# Substitutions in a minibinder against FlgN

The target was the FlgN protein from Alphaproteobacteria.

Target sequence: MDGLTPLERELLGYVEQLTEASKASARELAASGQDRRTELDGLRGSMIALLRSQLSLVEALNGWMQDGPDTTQAPSKLKDSLSLALEAQKRLGTR

Starting binder sequence: MSEAEKHKELAEKQIAQLRELQETMAKGDPGELNALVKKVILSQAESSKELAKLIKEEKEEEAKEEENN

A model of the two together, with the target as the first chain:
């Protein structure tokens, strides 16, 4: 379990820092601008969806870094990540 | 380039990377997949920093508007 190379340990540290920053940003966006503009709500909703997409991808990548490719958990997390990224794009779209 | 346009580019990049991961996974070549995963981790760190910067800039702009009013 603790056989990570220095590079892998460094990358995991970056992923953990970005995960915490992304969660804090999403919480702050959801709390702060809710009552002013419909266009702003769309952009903030899209940012939240993209942050969640990044978190799901990070979880899949962590699994691969620790255990190698795995067909049971990583494909599901990639599907969730893609769905969230498409939702983020849709929220920015002209439809 | 506006914040919305920069955010749209980040979303498109995310989608493209996810599709590439799915395609490489379907090929079933573990060496190719492992190389792509390492590349995506570094690219994801860059993309997450860019998104956090856009969020911070939006928050700072709100604060300036309140101060000016």
């Amino acid at each position: 379990m603790d056989g990570l190379t220095p590079l892998e340990r460094e990358l995991l540290g970056y992923v953990e820092q970005l995960t915490e920053a992304s969660k804090a940003s999403a919480r702050e966006l959801a709390a702060s601008g809710q009552d002013r503009r419909t266009e702003l709500d769309g952009l903030r909703g899209s940012m939240i969806a993209l942050l969640r997409s990044q978190l799901s991808l990070v979880e899949a990548l962590n699994g691969w870094m620790q255990d190698g490719p795995d067909t049971t958990q990583a494909p599901s997390k990639l599907k969730d990540s893609l769905s969230l990224a498409l939702e983020a794009q849709k929220r920015l779209g002209t439809r | 380039m506006s914040e919305a346009e920069k955010h749209k580019e980040l979303a498109e990049k995310q989608i493209a990377q996810l599709r590439e991961l799915q395609e490489t996974m379907a090929k079933g070549d573990p060496g190719e997949l492992n190389a792509l995963v390492k590349k995506v981790i570094l690219s994801q760190a860059e993309s997450s920093k860019e998104l956090a910067k856009l969020i911070k800039e939006e928050k700072e702009e709100e604060a300036k508007e309140e101060e000016n009013n």

All structures and effects on binding were computed rather than measured, and reflect how a predictive model rated each interface.

## Step 1: H7Y

Binder His7, in helix 1, lay against target Leu43, Ser46, Met47, Leu50 and Leu92, with hydrogen bonds to the Ser46 side chain and the backbone of Ser46 and Met47. With tyrosine there, the design scored below the starting sequence, which remained the running best. The variant could not be placed reliably on the target. The longer ring probably could not reproduce histidine's fit and hydrogen bonds.

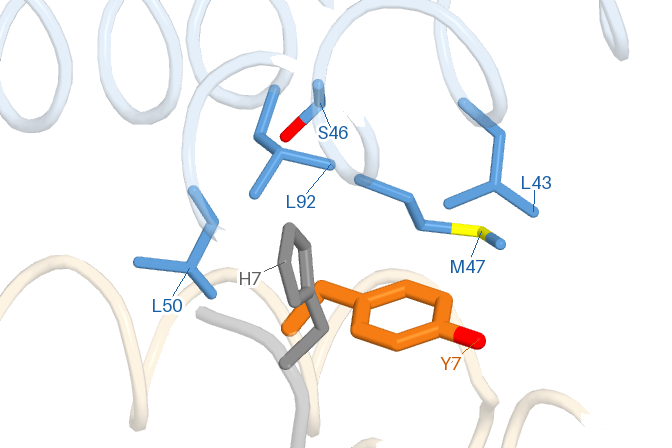
H7Y is shown with the old side chain in gray, the new one in orange, and target Leu43, Ser46, Met47, Leu50 and Leu92 in blue. Only one of the repeated predictions is pictured each time, with dashes for its possible hydrogen bonds; the discussion ignores those that don't recur across predictions.

## Step 2: K59R

In helix 2, binder Lys59 formed a salt bridge with target Glu28. Arginine scored level with the running best and was not kept. It made the same salt bridge, suggesting that either positive side chain suited this spot.

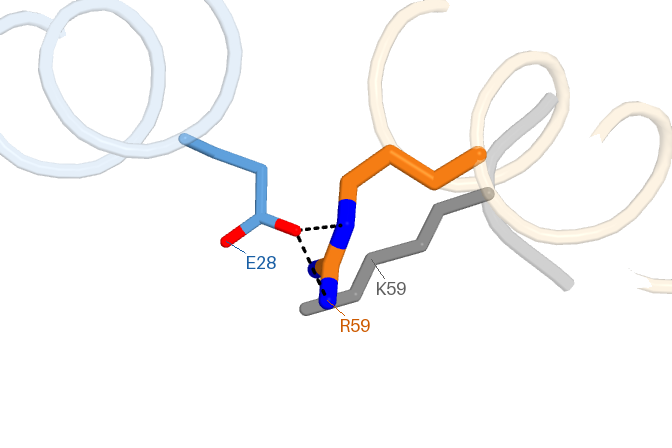
K59R is shown beside target Glu28.

## Step 3: Q14L

Gln14, in binder helix 1, touched target Leu50 and Ala85 and hydrogen-bonded to Ser53. The leucine variant scored below the running best and was dropped. Its predicted placement was too uncertain to give contacts. Leucine's side chain cannot form a hydrogen bond, and its branched shape may also have fitted poorly.

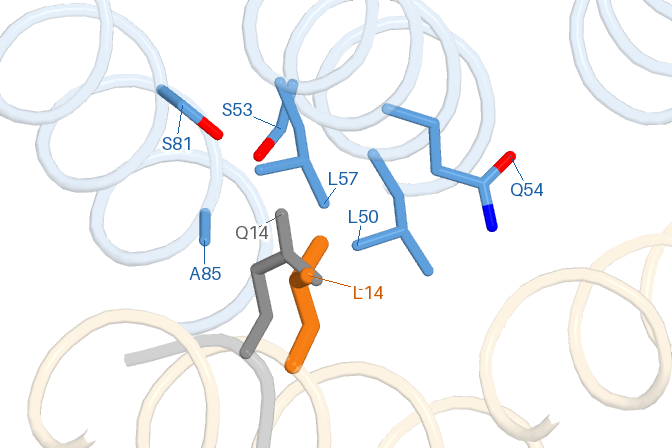
Q14L is shown among target Leu50, Ser53, Gln54 and Ala85.

## Step 4: V40Y

Binder Val40, in helix 2, rested on target Leu61. Tyrosine scored below the running best, so valine stayed. No dependable complex emerged, perhaps because a large aromatic ring needed more room than this position offered.

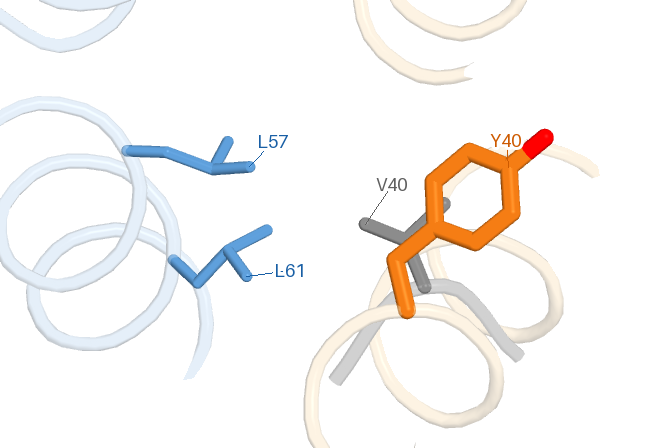
V40Y is shown with target Leu57 and Leu61.

## Step 5: Q14M

Methionine replaced binder Gln14, the neighbor of target Leu50, Ser53 and Ala85. The design scored about the same as the running best and was not adopted. Met14 packed against target Leu50, Ser53, Gln54 and Ala85, while binder Val40 lost its contact with target Leu61. The hydrogen bond thus seemed dispensable, making shape the likelier problem with leucine: glutamine and methionine are both longer and more flexible.

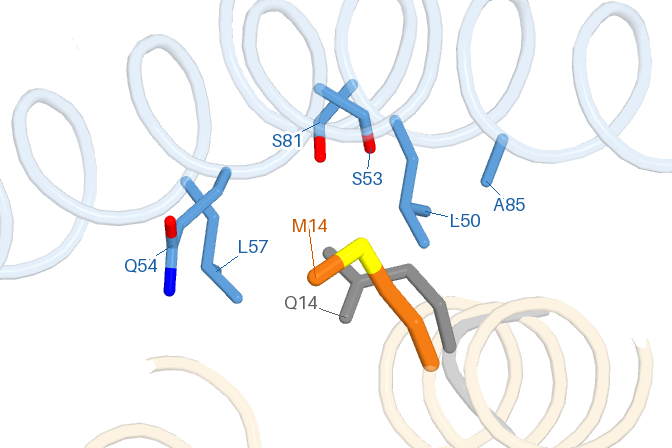
Q14M is shown among target Leu50, Ser53, Gln54 and Ala85.

## Step 6: A52Q

Ala52, in binder helix 2, had no consistent contact with the target. Glutamine scored above the running best and was carried forward. It grazed target Ala21, Ser22 and Ser25, although binder Val40 eased away from target Leu61. A longer polar side chain plausibly suited the serines, but such light contacts explained the gain only weakly.

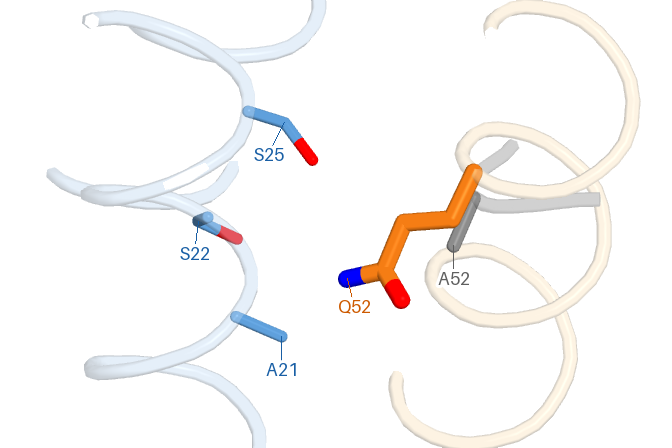
A52Q is shown near target Ala21, Ser22 and Ser25.

## Step 7: L51W

Binder Leu51, in helix 2, sat against the target's Leu50 and Leu51. With tryptophan in its place, the design scored far below the running best and was discarded. The prediction settled on no trustworthy arrangement. The broad, rigid indole was probably too bulky for the space between the helices.

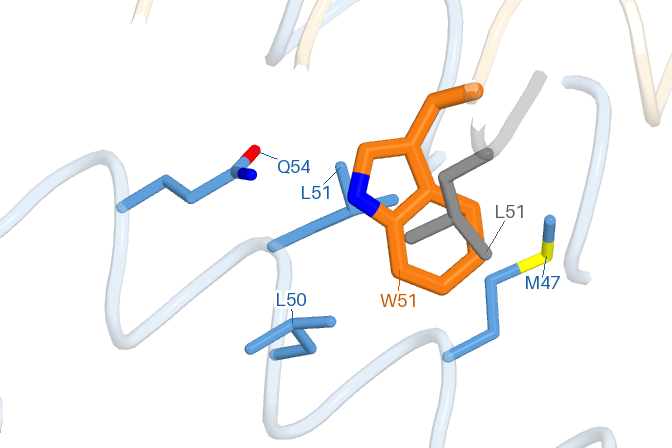
L51W is shown with target Met47, Leu50, Leu51 and Gln54.

## Step 8: A11V/Q14Y/L51S

Binder Ala11, in helix 1, only brushed target Leu50. Binder Gln14 met target Leu50, Ser53 and Ala85, and binder Leu51 met target Leu50 and Leu51. Replacing them with valine, tyrosine and serine gave a design that scored below the running best and was set aside.

Val11 reached target Ala88 and Gln89. Tyr14 lay against target Leu50, Ser53, Leu57 and Ala85 and hydrogen-bonded to Ser53 and Ser81, but Ser51 made no lasting contact. Binder His7 also lost its hydrogen bonds to the target backbone, and binder Val37 left target Trp64. Lost packing at position 51 was a plausible cost, though no substitution could be blamed individually.

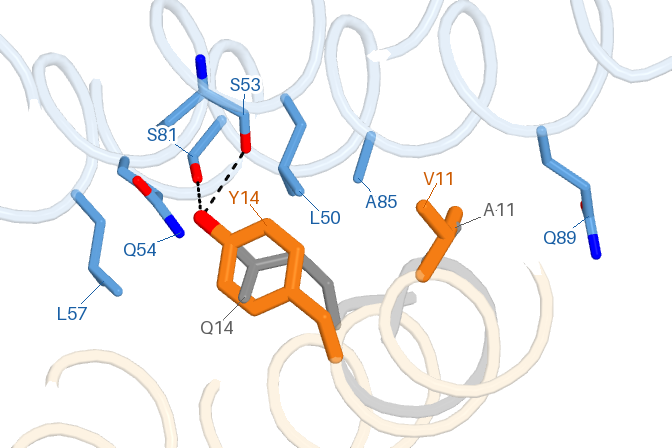
Q14Y and A11V are shown with target Leu50, Ser53, Leu57, Ser81, Ala85 and Gln89.

## Step 9: L33T

In the running best, binder Leu33, near the start of helix 2, leaned on target Trp64. The threonine variant scored above that design and replaced it. Thr33 still touched Trp64. Elsewhere, binder Glu3 gained contact with target Met47 and binder Lys49 with target Tyr14 and Leu18, while binder Met25 left target Pro75. The local contacts did not explain the gain; a small shift of the whole binder may have contributed.

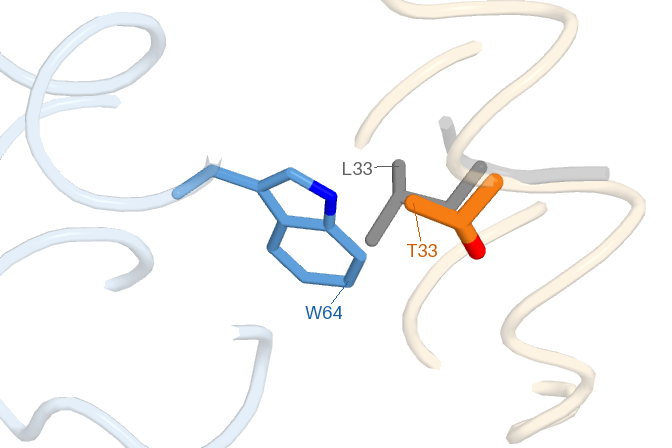
L33T is shown beside target Trp64.

## Step 10: I55K

Ile55, in binder helix 2, nestled against target Ser25, Met47 and Leu51. Lysine scored far below the running best and was rejected. It kept Ser25 and Met47 and formed a salt bridge with target Glu28, but no longer touched target Leu51. Binder His7 also lost its hydrogen bonds to target Ser46. The new charge pair apparently could not make up for disturbing a largely hydrophobic patch.

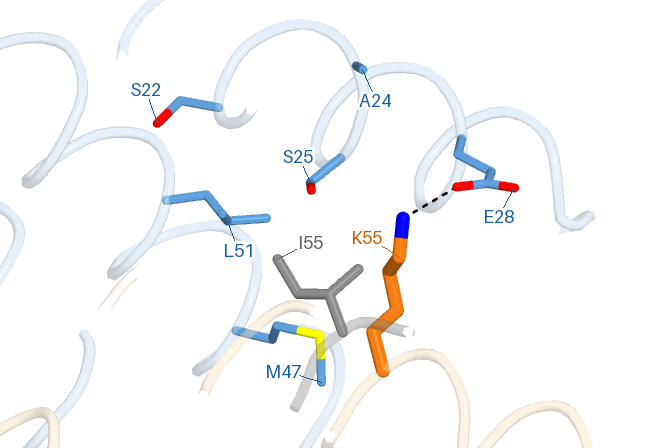
I55K is shown with target Ser25, Glu28, Met47 and Leu51.

## Step 11: L51R

Arginine took the place of binder Leu51, which contacted target Leu50 and Leu51. The variant scored on a par with the running best, and leucine was retained. Arg51 preserved both contacts and added a hydrogen bond to target Gln54, amid mixed gains and losses elsewhere. Its flexible hydrocarbon stem probably stood in for leucine, a role for which tryptophan seemed too wide and serine too short.

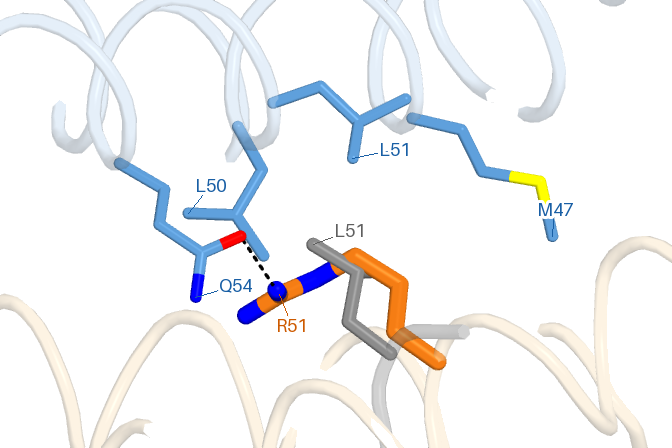
L51R is shown with target Met47, Leu50, Leu51 and Gln54.

## Step 12: A45G

Binder Ala45, in helix 2, made only glancing contact with target Val15 and Leu18. Glycine scored much like the running best and was not taken forward. It skimmed target Tyr14 and Leu18, and some contacts lapsed elsewhere. The alanine methyl group seemed to contribute little to the interface.

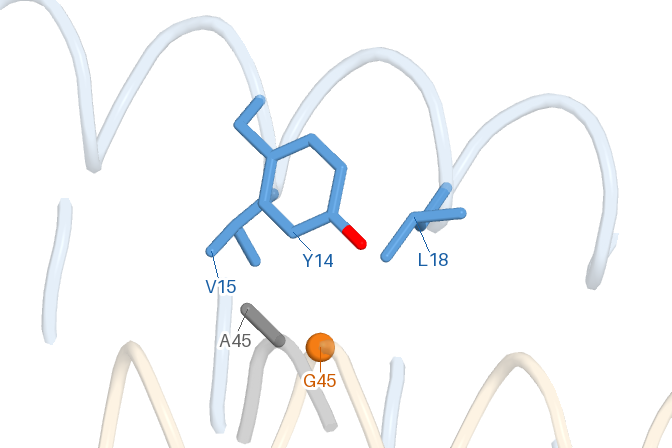
A45G is shown near target Tyr14, Val15 and Leu18.

## Step 13: A11V

Binder Ala11, just within reach of target Leu50, was changed to valine on its own. This design scored above the running best and succeeded it. Val11 packed against target Leu50, Ala88, Gln89 and Leu92, probably filling space that alanine left empty. The setback in step 8 therefore more likely came from the other substitutions or from their combination.

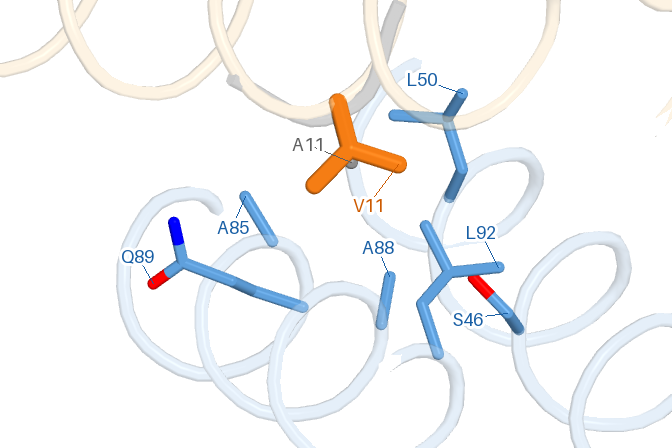
A11V is shown among target Leu50, Ala88, Gln89 and Leu92.

## Step 14: E58L

Glu58, in binder helix 2, touched target Leu29 and formed a salt bridge with target Arg44. Leucine scored above the running best and was kept. It gave up the salt bridge but stayed against Leu29. Binder Ala4 gained contact with target Leu43, and binder Pro30 and Asn34 with target Trp64, while binder Ile55 lost target Met47. A nonpolar side chain may have suited the surroundings of Leu29 better than a carboxylate did.

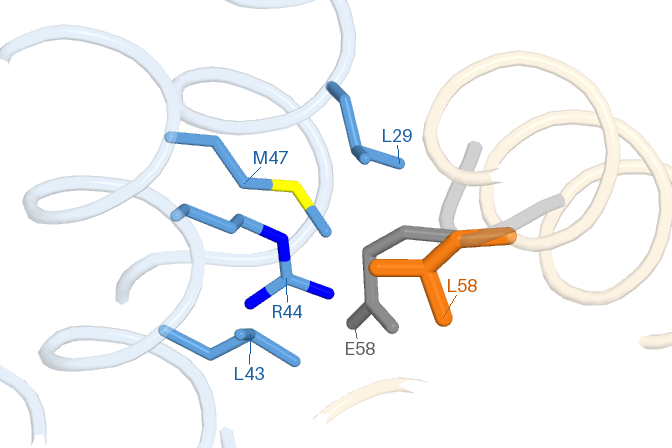
E58L is shown with target Leu29, Leu43, Arg44 and Met47.

## Step 15: V37L

Binder Val37, in helix 2, lay against target Leu61 and Trp64. With leucine, the design scored below the running best and went no further. Leu37 kept both partners, but binder Pro30 and Thr33 lost their packing on Trp64, and binder Asn34 lost its hydrogen bond to it while picking up target Gly3. The longer side chain may have pushed the tryptophan away from these neighbors.

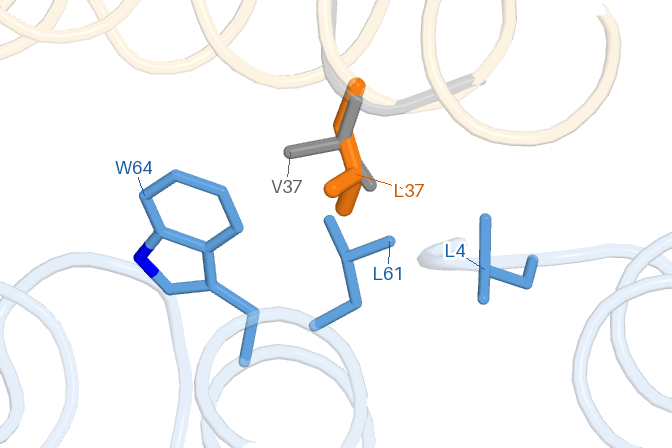
V37L is shown with target Leu4, Leu61 and Trp64.

## Step 16: I15L/L21R/E62P

In binder helix 1, Ile15 touched target Ala85, Leu86 and Gln89, and Leu21 touched target Leu78. In helix 2, binder Glu62 paired with target Arg44. The variant carrying leucine, arginine and proline at these positions scored far below the running best and was abandoned. Its position on the target was unresolved. Altered branching, a charge beside Leu78, and a helix-breaking proline in place of a salt bridge could each have contributed.

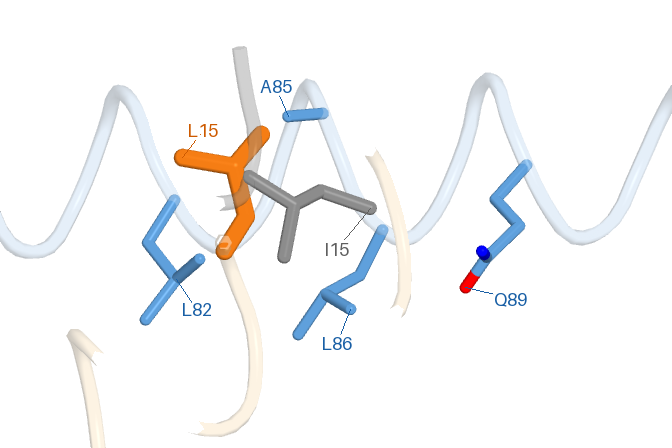
I15L is shown near target Leu82, Ala85, Leu86 and Gln89, with the variant laid onto the earlier design's pose.

## Step 17: K8E

Lys8, in binder helix 1, rested on target Leu92. Glutamate scored about even with the running best, which stood unchanged. Glu8 also touched Leu92, suggesting that this contact relied on the side chain's methylene groups and was indifferent to charge.

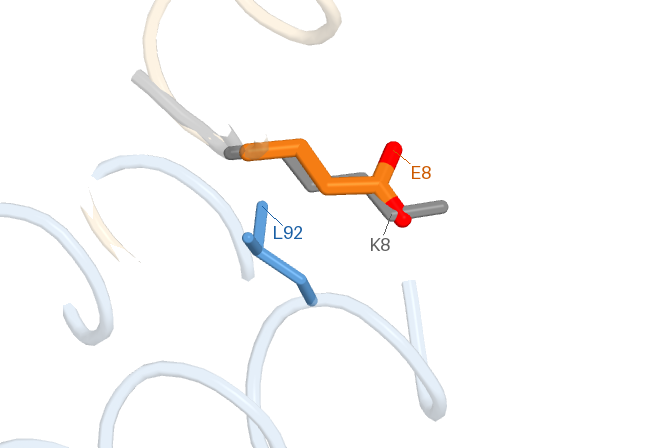
K8E is shown beside target Leu92.

## Step 18: K59H

Histidine replaced binder Lys59, the salt-bridge partner of target Glu28. The result scored neither clearly above nor below the running best, so lysine stayed. His59 traded the salt bridge for a hydrogen bond to the backbone of target Ser25 and contact with target Leu29. With lysine, arginine and histidine faring alike, the position appeared tolerant.

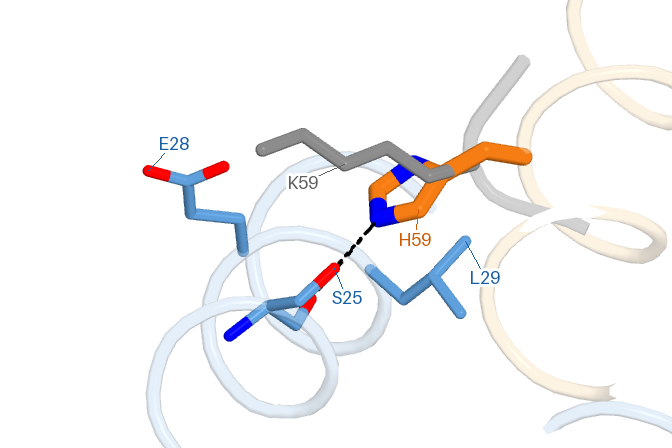
K59H is shown with target Ser25, Glu28 and Leu29.

## Step 19: K8E/L18V/V40L

Binder Lys8 touched target Leu92, and binder Leu18, in helix 1, sat among target Leu57, Leu78, Ser81 and Leu82. Binder Val40 by now only grazed target Leu57 and Leu61. With glutamate, valine and leucine in their places, the design scored above the running best, and all three were kept.

Binder Glu8 and Val18 retained their predecessors' partners, and binder Leu40 packed against target Leu61. Binder Gln14 added a hydrogen bond to the backbone of target Ser53 and binder Met25 regained target Pro75, while binder His7 lost its bond to the backbone of target Met47. Since K8E alone had been neutral, the gain probably involved L18V, V40L or both, but neither was tested separately. Leucine may have supplied reach at position 40 without tyrosine's bulk.

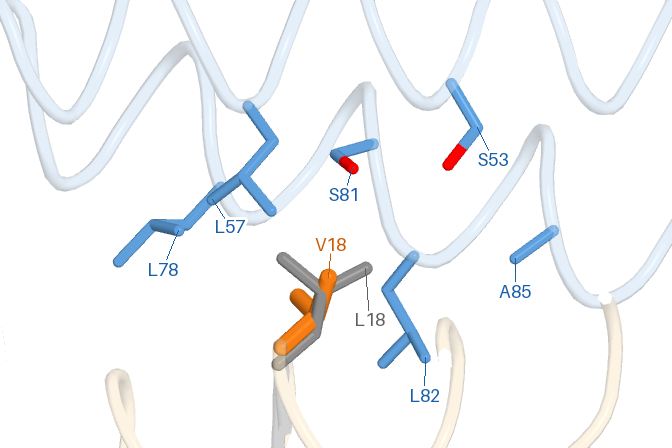
L18V is shown among target Leu57, Leu78, Ser81 and Leu82.

## The design with K8E/A11V/L18V/L33T/V40L/A52Q/E58L

The design from step 19 was the best overall. It scored far above the start, and its interface was predicted with confidence.

Final binder sequence: MSEAEKHEELVEKQIAQVRELQETMAKGDPGETNALVKKLILSQAESSKELQKLIKELKEEEAKEEENN

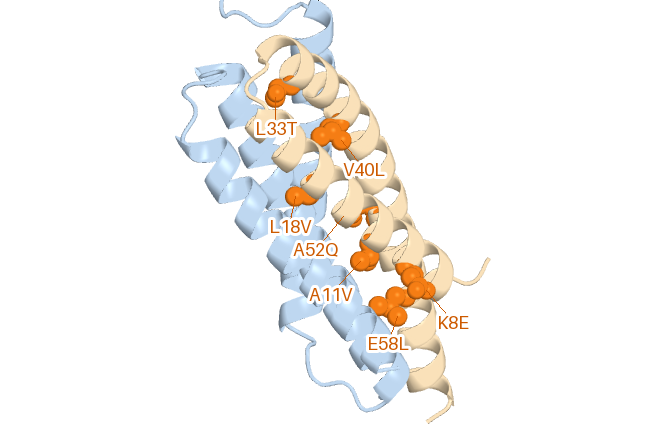
The final complex is shown with the target in pale blue, the binder in pale orange, and the side chains that differ from the start as orange spheres.

## What the predictions favored against FlgN

The predictions favored medium-sized aliphatic side chains along the target's leucine-rich helices. In binder helix 1, Val11, Ile15, Val18 and Leu21 covered the target from Leu78 to Leu92. In helix 2, binder Val37 and Leu40 met target Leu61, while binder Leu51, Ile55 and Leu58 gathered around target Met47. Near target Trp64, compact threonine and valine were preferred to leucine at binder positions 33 and 37, respectively.

Polar side chains fitted where the target offered serines: binder His7 at Ser46, Gln14 at Ser53, and Gln52 at Ser22 and Ser25. Position 14 also accepted methionine, and position 51 arginine, both long and flexible. Salt bridges seemed less important than packing, since binder positions 58 and 59 could do without theirs, and position 8 took either charge.

The changes to avoid, by these predictions, were large aromatic rings at binder positions 7, 40 and 51, leucine at 14 or 37, and lysine in place of the hydrophobic Ile55.